# Mutating a minibinder against a heavy-metal-associated domain-containing protein

The target is a heavy-metal-associated domain-containing protein: MNKLIVLAALSLSTLAAHAEYNQVNMTVFGMDCAPCAHAIHVSMKGIQGVNKVDVDLNSGLVSIQLAVGNGAGMQQFNQAVEKNGFTHKDAKIVAKGKITGTADAPVFEVAGTNDRYSLSGSGTNVSSLLGKTVSITGTLPQAPKGKVPDTLKYDSISEAK

The starting binder is: SLEEVERLIKELIEYLEENGESRSAIRLAEALLRRLRNGEADEEMYDILIYPADPYSGLGDPVREAIAQ

Predicted starting complex, target first:
């Protein structure tokens, strides 16, 4: 039936190339050797849209700077850590996206990705931002292996233009 | 061959254990072995292995050969 073909075509067009993670700072446990830092650097740099990677063995901090319009999702960064035998912890992000959901259950959708986060935080009235594009700085808690977190604790959120 | 690369990584793990190398280096070698067994040998694995730190340095060429299959 013609409807099955249409449904397949629609599923192929669900991704946009306008990802807006600008910065991801991950804490990685289990790195204490130069080959370890090198492996992480290689794997992160291999993700399309990554501009710069810095690995600090003393702190376990991996700093990832991304190009505007990248298509990278959080799962790719987590997988780069996991496939090299290490454990990711919290991640601090700077990202652009859209507030969706409801006033009681707001959701941040990172532009150009399938990443969606239930928002938690205080101070800012998120309901006034529903339907708007925002810039968020916040923390993603550690996710189980093979998963991405489903919540984002924002530190700041503002309408982006 | 993939079998030869697998043998070499197992020897690397044994070497690291016998010489008291960091648990992180062993964990990385074990992760590379898992990726090889899962059919995930690629140019990224080669790039990881060409790092000049002994004892990883001898594995780059075998991995590149296995990828070319």

All structures and mutation effects here are inferred from computational predictions, not measured.

## S24Y/R27K/I48F

Problem: In the starting binder, our current lead, Ser24 hydrogen-bonds to target Asp32 and, like Arg27, to the target's Gly30 backbone. Binder Ile48 rests against target Ala39 and Val42. Is predicted binding worse or better with S24Y/R27K/I48F?

Solution: Far worse. No reliable bound arrangement emerges. Tyrosine may be too large for serine's polar niche, though any of the mutations could be responsible.

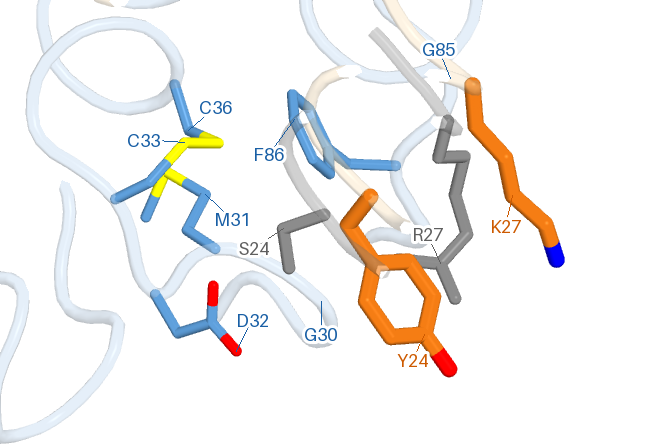
S24Y and R27K overlaid on the earlier pose, old side chains gray and new ones orange, with target Gly30, Asp32 and Gly85 in blue. Each close-up shows one of several predicted models, with close polar atoms joined by dashes; only those that persist from model to model count as bonds in the text.

## R27N/L28I

Problem: Binder Arg27 reaches target Gly30 and Gly85, while Leu28 nestles among target Pro35, Ala39, Asn84 and Phe86. Can you tell whether R27N/L28I damages the modelled interface?

Solution: Yes, predicted binding suffers greatly, and the binder's placement becomes uncertain. Asparagine may lack arginine's reach, and isoleucine, branching nearer the backbone, may fit leucine's site poorly.

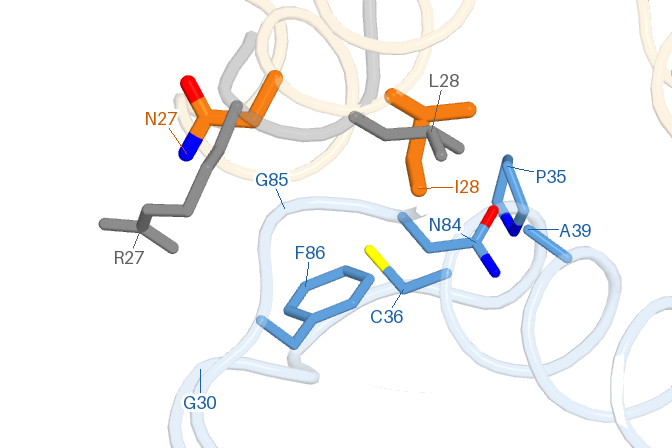
R27N and L28I beside target Gly30, Pro35, Ala39 and Phe86.

## S24T/A25R/R34H

Problem: Binder Ser24 bonds to target Gly30 and Asp32, Ala25 grazes target Cys33 and Cys36, and Arg34 brushes target Gly85. Is the binder predicted to be worse after S24T/A25R/R34H than the current lead?

Solution: Yes, much worse, with no dependable complex to inspect. Threonine's extra methyl or arginine's bulk may crowd the target loop.

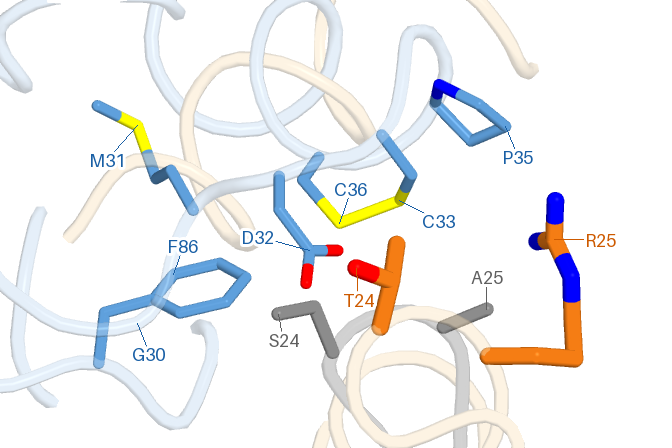
S24T and A25R overlaid on the earlier pose, near target Asp32, Cys33 and Cys36.

## A31Q/Y51Q

Problem: Binder Ala31 touches target Asn84, and Tyr51 lies against target Ala34 and His38. Does the A31Q/Y51Q variant retain less predicted affinity than the current lead?

Solution: Yes, it retains less. Binder Gln31 adds a hydrogen bond to the target's Lys83 backbone, but Gln51 makes no lasting contact and Arg27 loses its hold. The new bond probably cannot repay those losses.

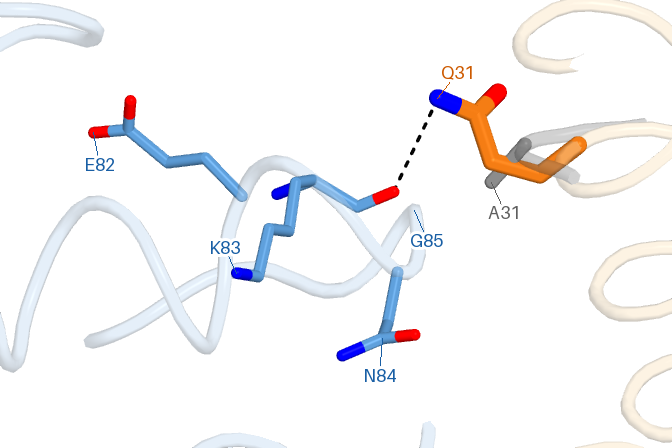
A31Q beside target Lys83, Asn84 and Gly85.

## S24R/A31D

Problem: Binder Ser24 bonds to target Gly30 and Asp32, and Ala31 meets target Asn84. Does the S24R/A31D variant gain or lose predicted affinity compared with the current lead?

Solution: It loses a great deal, and cannot be placed convincingly. Arginine may overfill serine's site, or burying aspartate's charge may be costly.

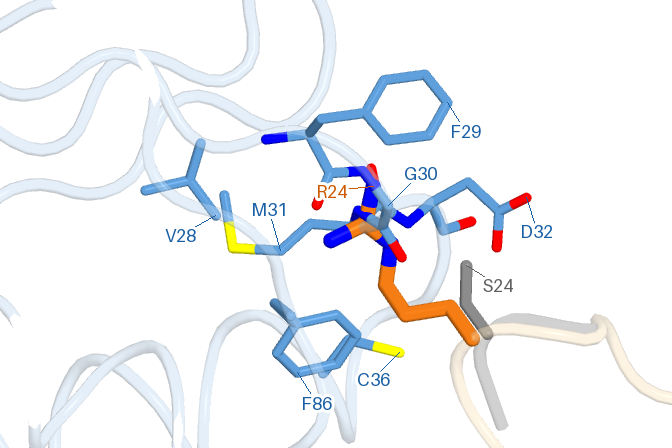
S24R overlaid on the earlier pose, near target Gly30, Met31 and Asp32.

## S24H/I48A/A53I

Problem: Binder Ser24 holds the target loop, Ile48 covers target Ala39 and Val42, and Ala53 has no regular partner. Should we expect S24H/I48A/A53I to leave binding intact, or change it?

Solution: Change it, much for the worse, with no trustworthy pose predicted. Histidine may disrupt serine's hydrogen bonds, while alanine offers less hydrophobic surface than isoleucine.

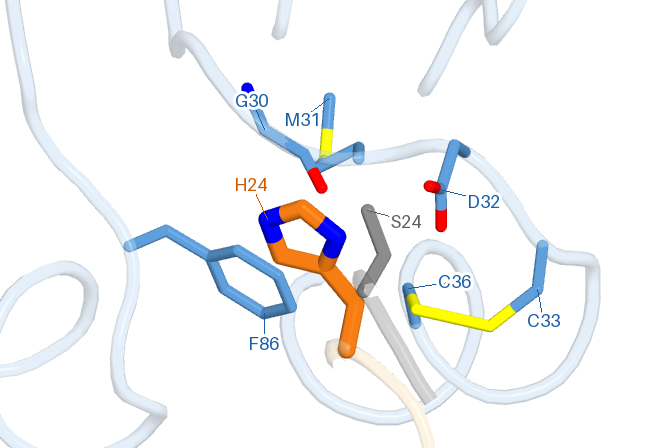
S24H beside target Gly30, Asp32 and Cys33.

## E44Q/I48F

Problem: Binder Glu44 hydrogen-bonds to target Ser43 and forms a salt bridge with target Lys83. Binder Ile48 sits on target Ala39 and Val42. Is predicted binding worse or better with E44Q/I48F?

Solution: Far worse, and the docking is unresolved. Neutral glutamine cannot form a salt bridge, and phenylalanine may be too bulky. Either could explain the loss.

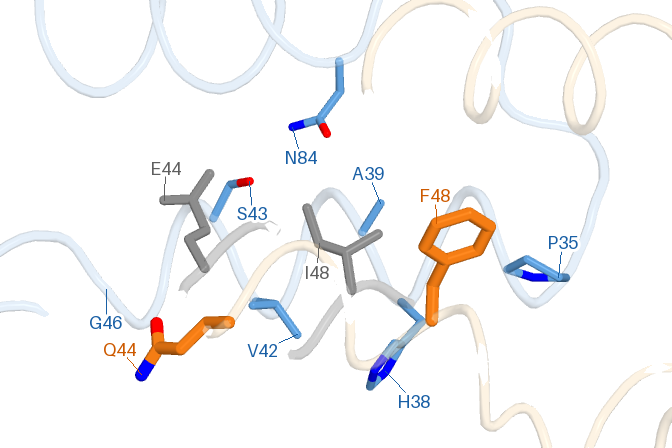
E44Q and I48F near target Ala39, Val42 and Ser43.

## A31T/Y51F/P52M

Problem: Binder Ala31 meets target Asn84, Tyr51 meets target Ala34 and His38, and Pro52 makes no consistent contact. Can you tell whether A31T/Y51F/P52M damages the modelled interface?

Solution: No, predicted binding benefits greatly, and this variant becomes the current lead. Binder Thr31 stays on target Asn84, Phe51 covers target Pro35 and His38, and Met52 also reaches that proline. Binder Asp47 gains a hydrogen bond to target His38, although Arg27 lets go and Leu28 leaves target Asn84. Burying the proline's nonpolar ring plausibly helps, but the mutations share the credit.

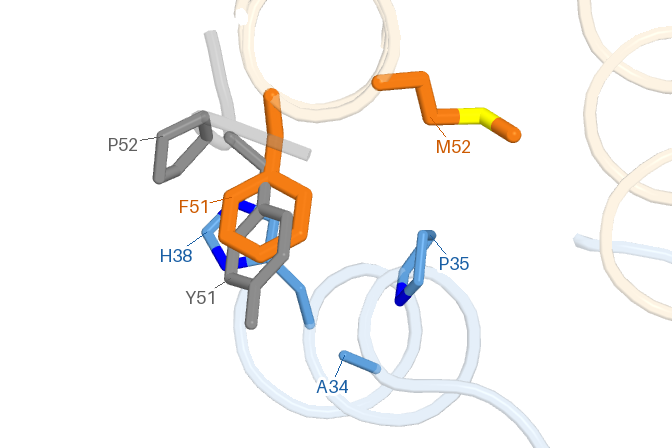
Y51F and P52M beside target Ala34, Pro35 and His38.

## L28A/T31R

Problem: Binder Leu28 now rests on target Pro35 and Ala39, and Thr31 on target Asn84. Is the binder predicted to be worse after L28A/T31R than the current lead?

Solution: Yes, far worse, without a credible bound structure. Alanine probably leaves a cavity, and arginine may not fit threonine's space.

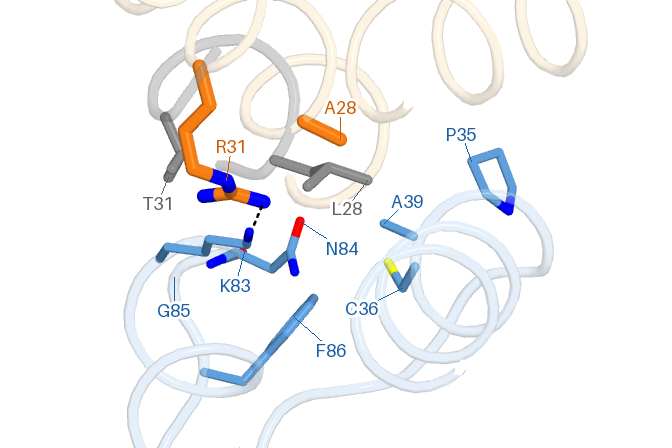
L28A and T31R near target Pro35, Ala39 and Asn84.

## V5I/R34E/E44D

Problem: Binder Val5 and Arg34 have no stable target partners, whereas Glu44 engages target Val42, Ser43 and Lys83. Does the V5I/R34E/E44D variant retain less predicted affinity than the current lead?

Solution: No, about the same, so the lead stands. Binder Ile5 and Glu34 remain unengaged. Asp44 loses the bond to target Ser43 but keeps the other contacts, including the salt bridge, suggesting that charge matters more here than length.

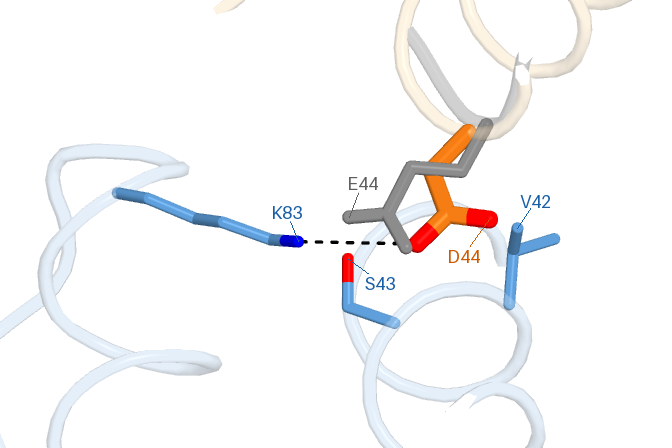
E44D beside target Val42, Ser43 and Lys83.

## R34V/D47A

Problem: Binder Arg34 is unengaged, while Asp47 hydrogen-bonds to target His38 and leans on target Val42. Does the R34V/D47A variant gain or lose predicted affinity compared with the current lead?

Solution: It loses predicted affinity. Binder Ala47 only skims those partners, and Val34 finds none. The missing hydrogen bond is a likely cause, though it is not tested alone.

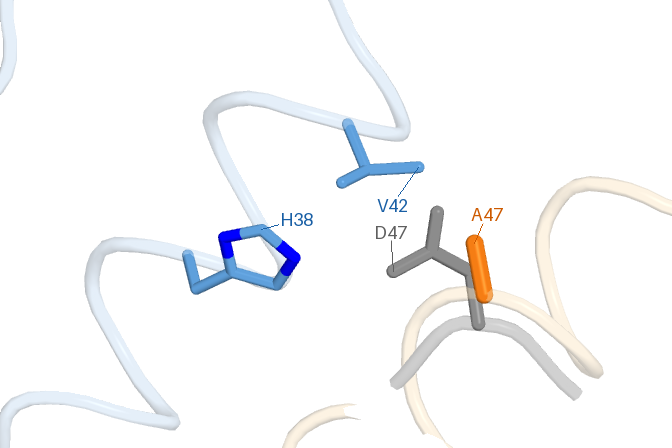
D47A beside target His38 and Val42.

## E44D/P55Y

Problem: Binder Glu44 contacts target Val42, Ser43 and Lys83, while Pro55 makes no lasting contact. Should we expect E44D/P55Y to leave binding intact, or change it?

Solution: Change it, for the better in the prediction, and both mutations join the current lead. Binder Asp44 keeps the salt bridge, Tyr55 covers target Ala34 and Pro35, and Tyr56 settles on that proline too. Binder Leu28 regains target Asn84. Since E44D appeared earlier in a neutral variant, the new ring is the likelier contributor.

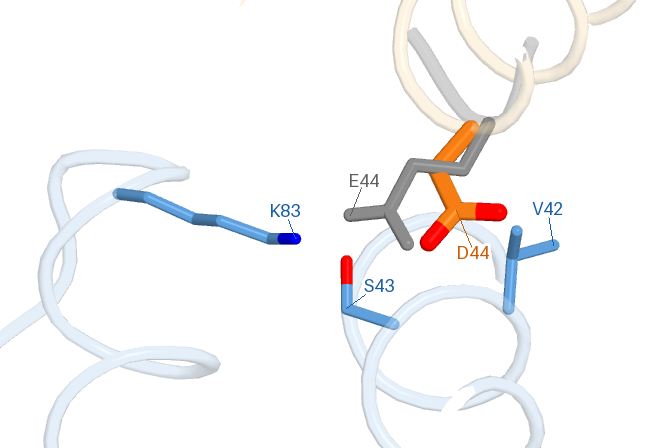
E44D with target Val42, Ser43 and Lys83.

## A25I/L28I/Y55W

Problem: Binder Ala25 grazes target Asp32, Cys33 and Cys36; Leu28 touches target Pro35, Ala39, Asn84 and Phe86; and Tyr55 covers target Ala34 and Pro35. Is predicted binding worse or better with A25I/L28I/Y55W?

Solution: Far worse. Binder Ile25 presses on target Cys33, Ile28 sits against target Cys36 and Phe86, and Trp55 keeps only target Ala34. Binder Ser22 and Ser24 lose hydrogen bonds to target Asp32 and Gly30, respectively. Added bulk and altered branching may push the binder out of position.

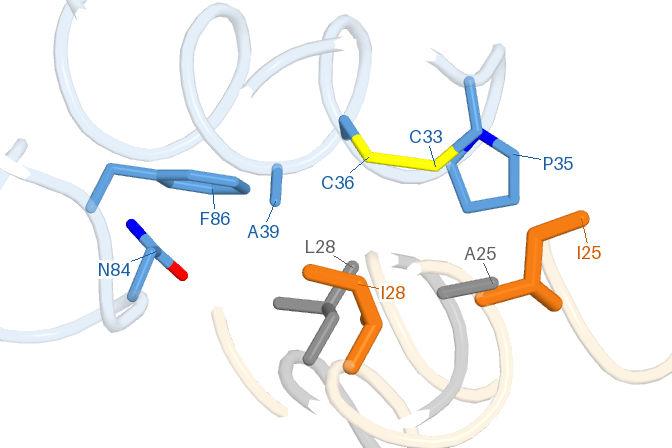
A25I and L28I near target Cys33, Pro35, Cys36 and Phe86.

## R35H/M52Y

Problem: Binder Arg35 lies against target Lys83 despite their like charges, and Met52 touches target Pro35. Can you tell whether R35H/M52Y damages the modelled interface?

Solution: Yes, predicted binding suffers. Binder His35 bonds to the target's Lys83 backbone and Tyr52 keeps the proline contact. However, binder Asp44 loses its salt bridge and Asp47 releases target His38 and Val42, which may outweigh any relief of repulsion.

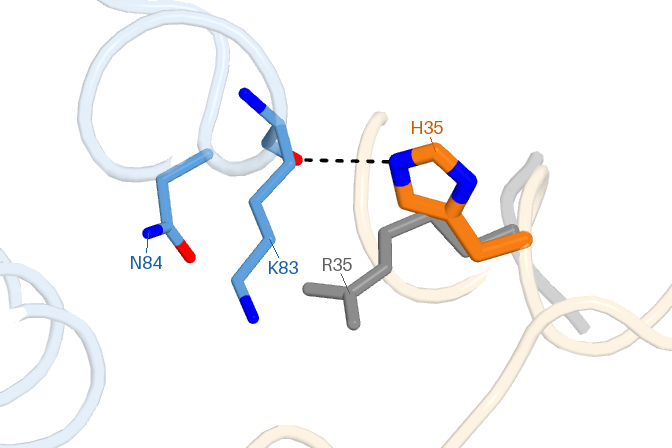
R35H beside target Lys83 and Asn84.

## L28G/T31V/F51H

Problem: Binder Leu28 fills the patch around target Ala39 and Phe86, Thr31 meets target Asn84, and Phe51 covers target Pro35 and His38. Is the binder predicted to be worse after L28G/T31V/F51H than the current lead?

Solution: Yes, much worse. Binder Val31 and His51 keep their predecessors' partners, but Gly28 loses contact and Asp44's salt bridge disappears. Glycine probably leaves a hole and may loosen the helix.

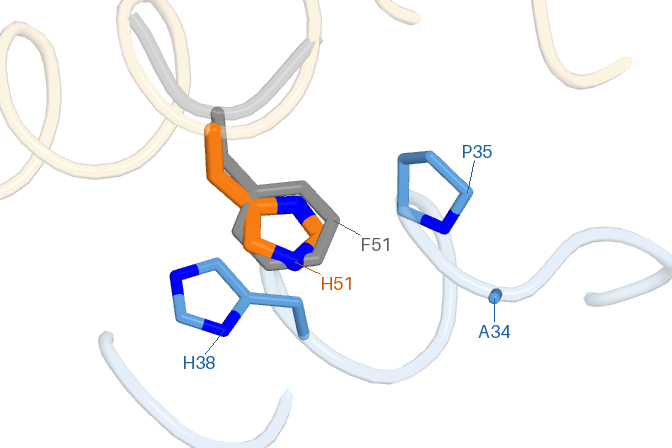
F51H beside target Ala34, Pro35 and His38.

## I50T/S57D

Problem: Neither binder Ile50 nor Ser57 consistently touches the target. Does the I50T/S57D variant retain less predicted affinity than the current lead?

Solution: No, it retains about the same, and is not carried forward. Both replacements remain out of contact, which probably explains the tolerance.

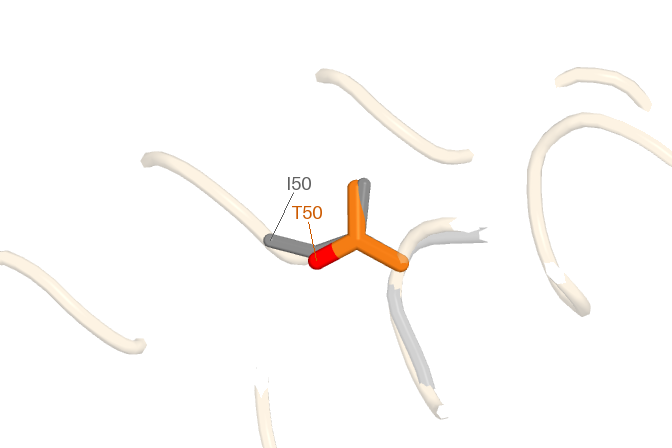
I50T, with no target residue close enough to draw.

## What this target wants from a binder

The best design carries A31T/E44D/Y51F/P52M/P55Y and is predicted to bind far better than the starting binder: SLEEVERLIKELIEYLEENGESRSAIRLAETLLRRLRNGEADEDMYDILIFMADYYSGLGDPVREAIAQ

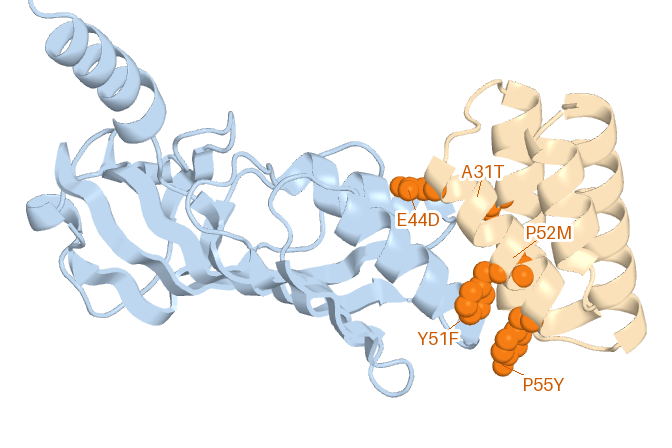
The final complex, target pale blue and binder pale orange, with side chains that differ from the start as orange spheres.

The predictions favor nonpolar and aromatic cover around target Pro35, supplied by binder Leu28, Phe51, Met52, Tyr55 and Tyr56, with Ile48 against target Ala39. At the target's Gly30 to Asp32 loop, they favor the small hydrogen-bonding side chains of binder Ser22 and Ser24, joined in the final model by Arg27. They also favor compact Thr31 against target Asn84, an acid at binder position 44 facing target Lys83, and Asp47 bonding to target His38.

The predictions argue against enlarging binder positions 24 and 25, replacing Leu28 or Ile48, and neutralizing either acid, whereas the substitutions tried at noncontacting positions 5, 50 and 57 appear tolerated. Because every variant combines mutations, these single-position preferences remain inferences.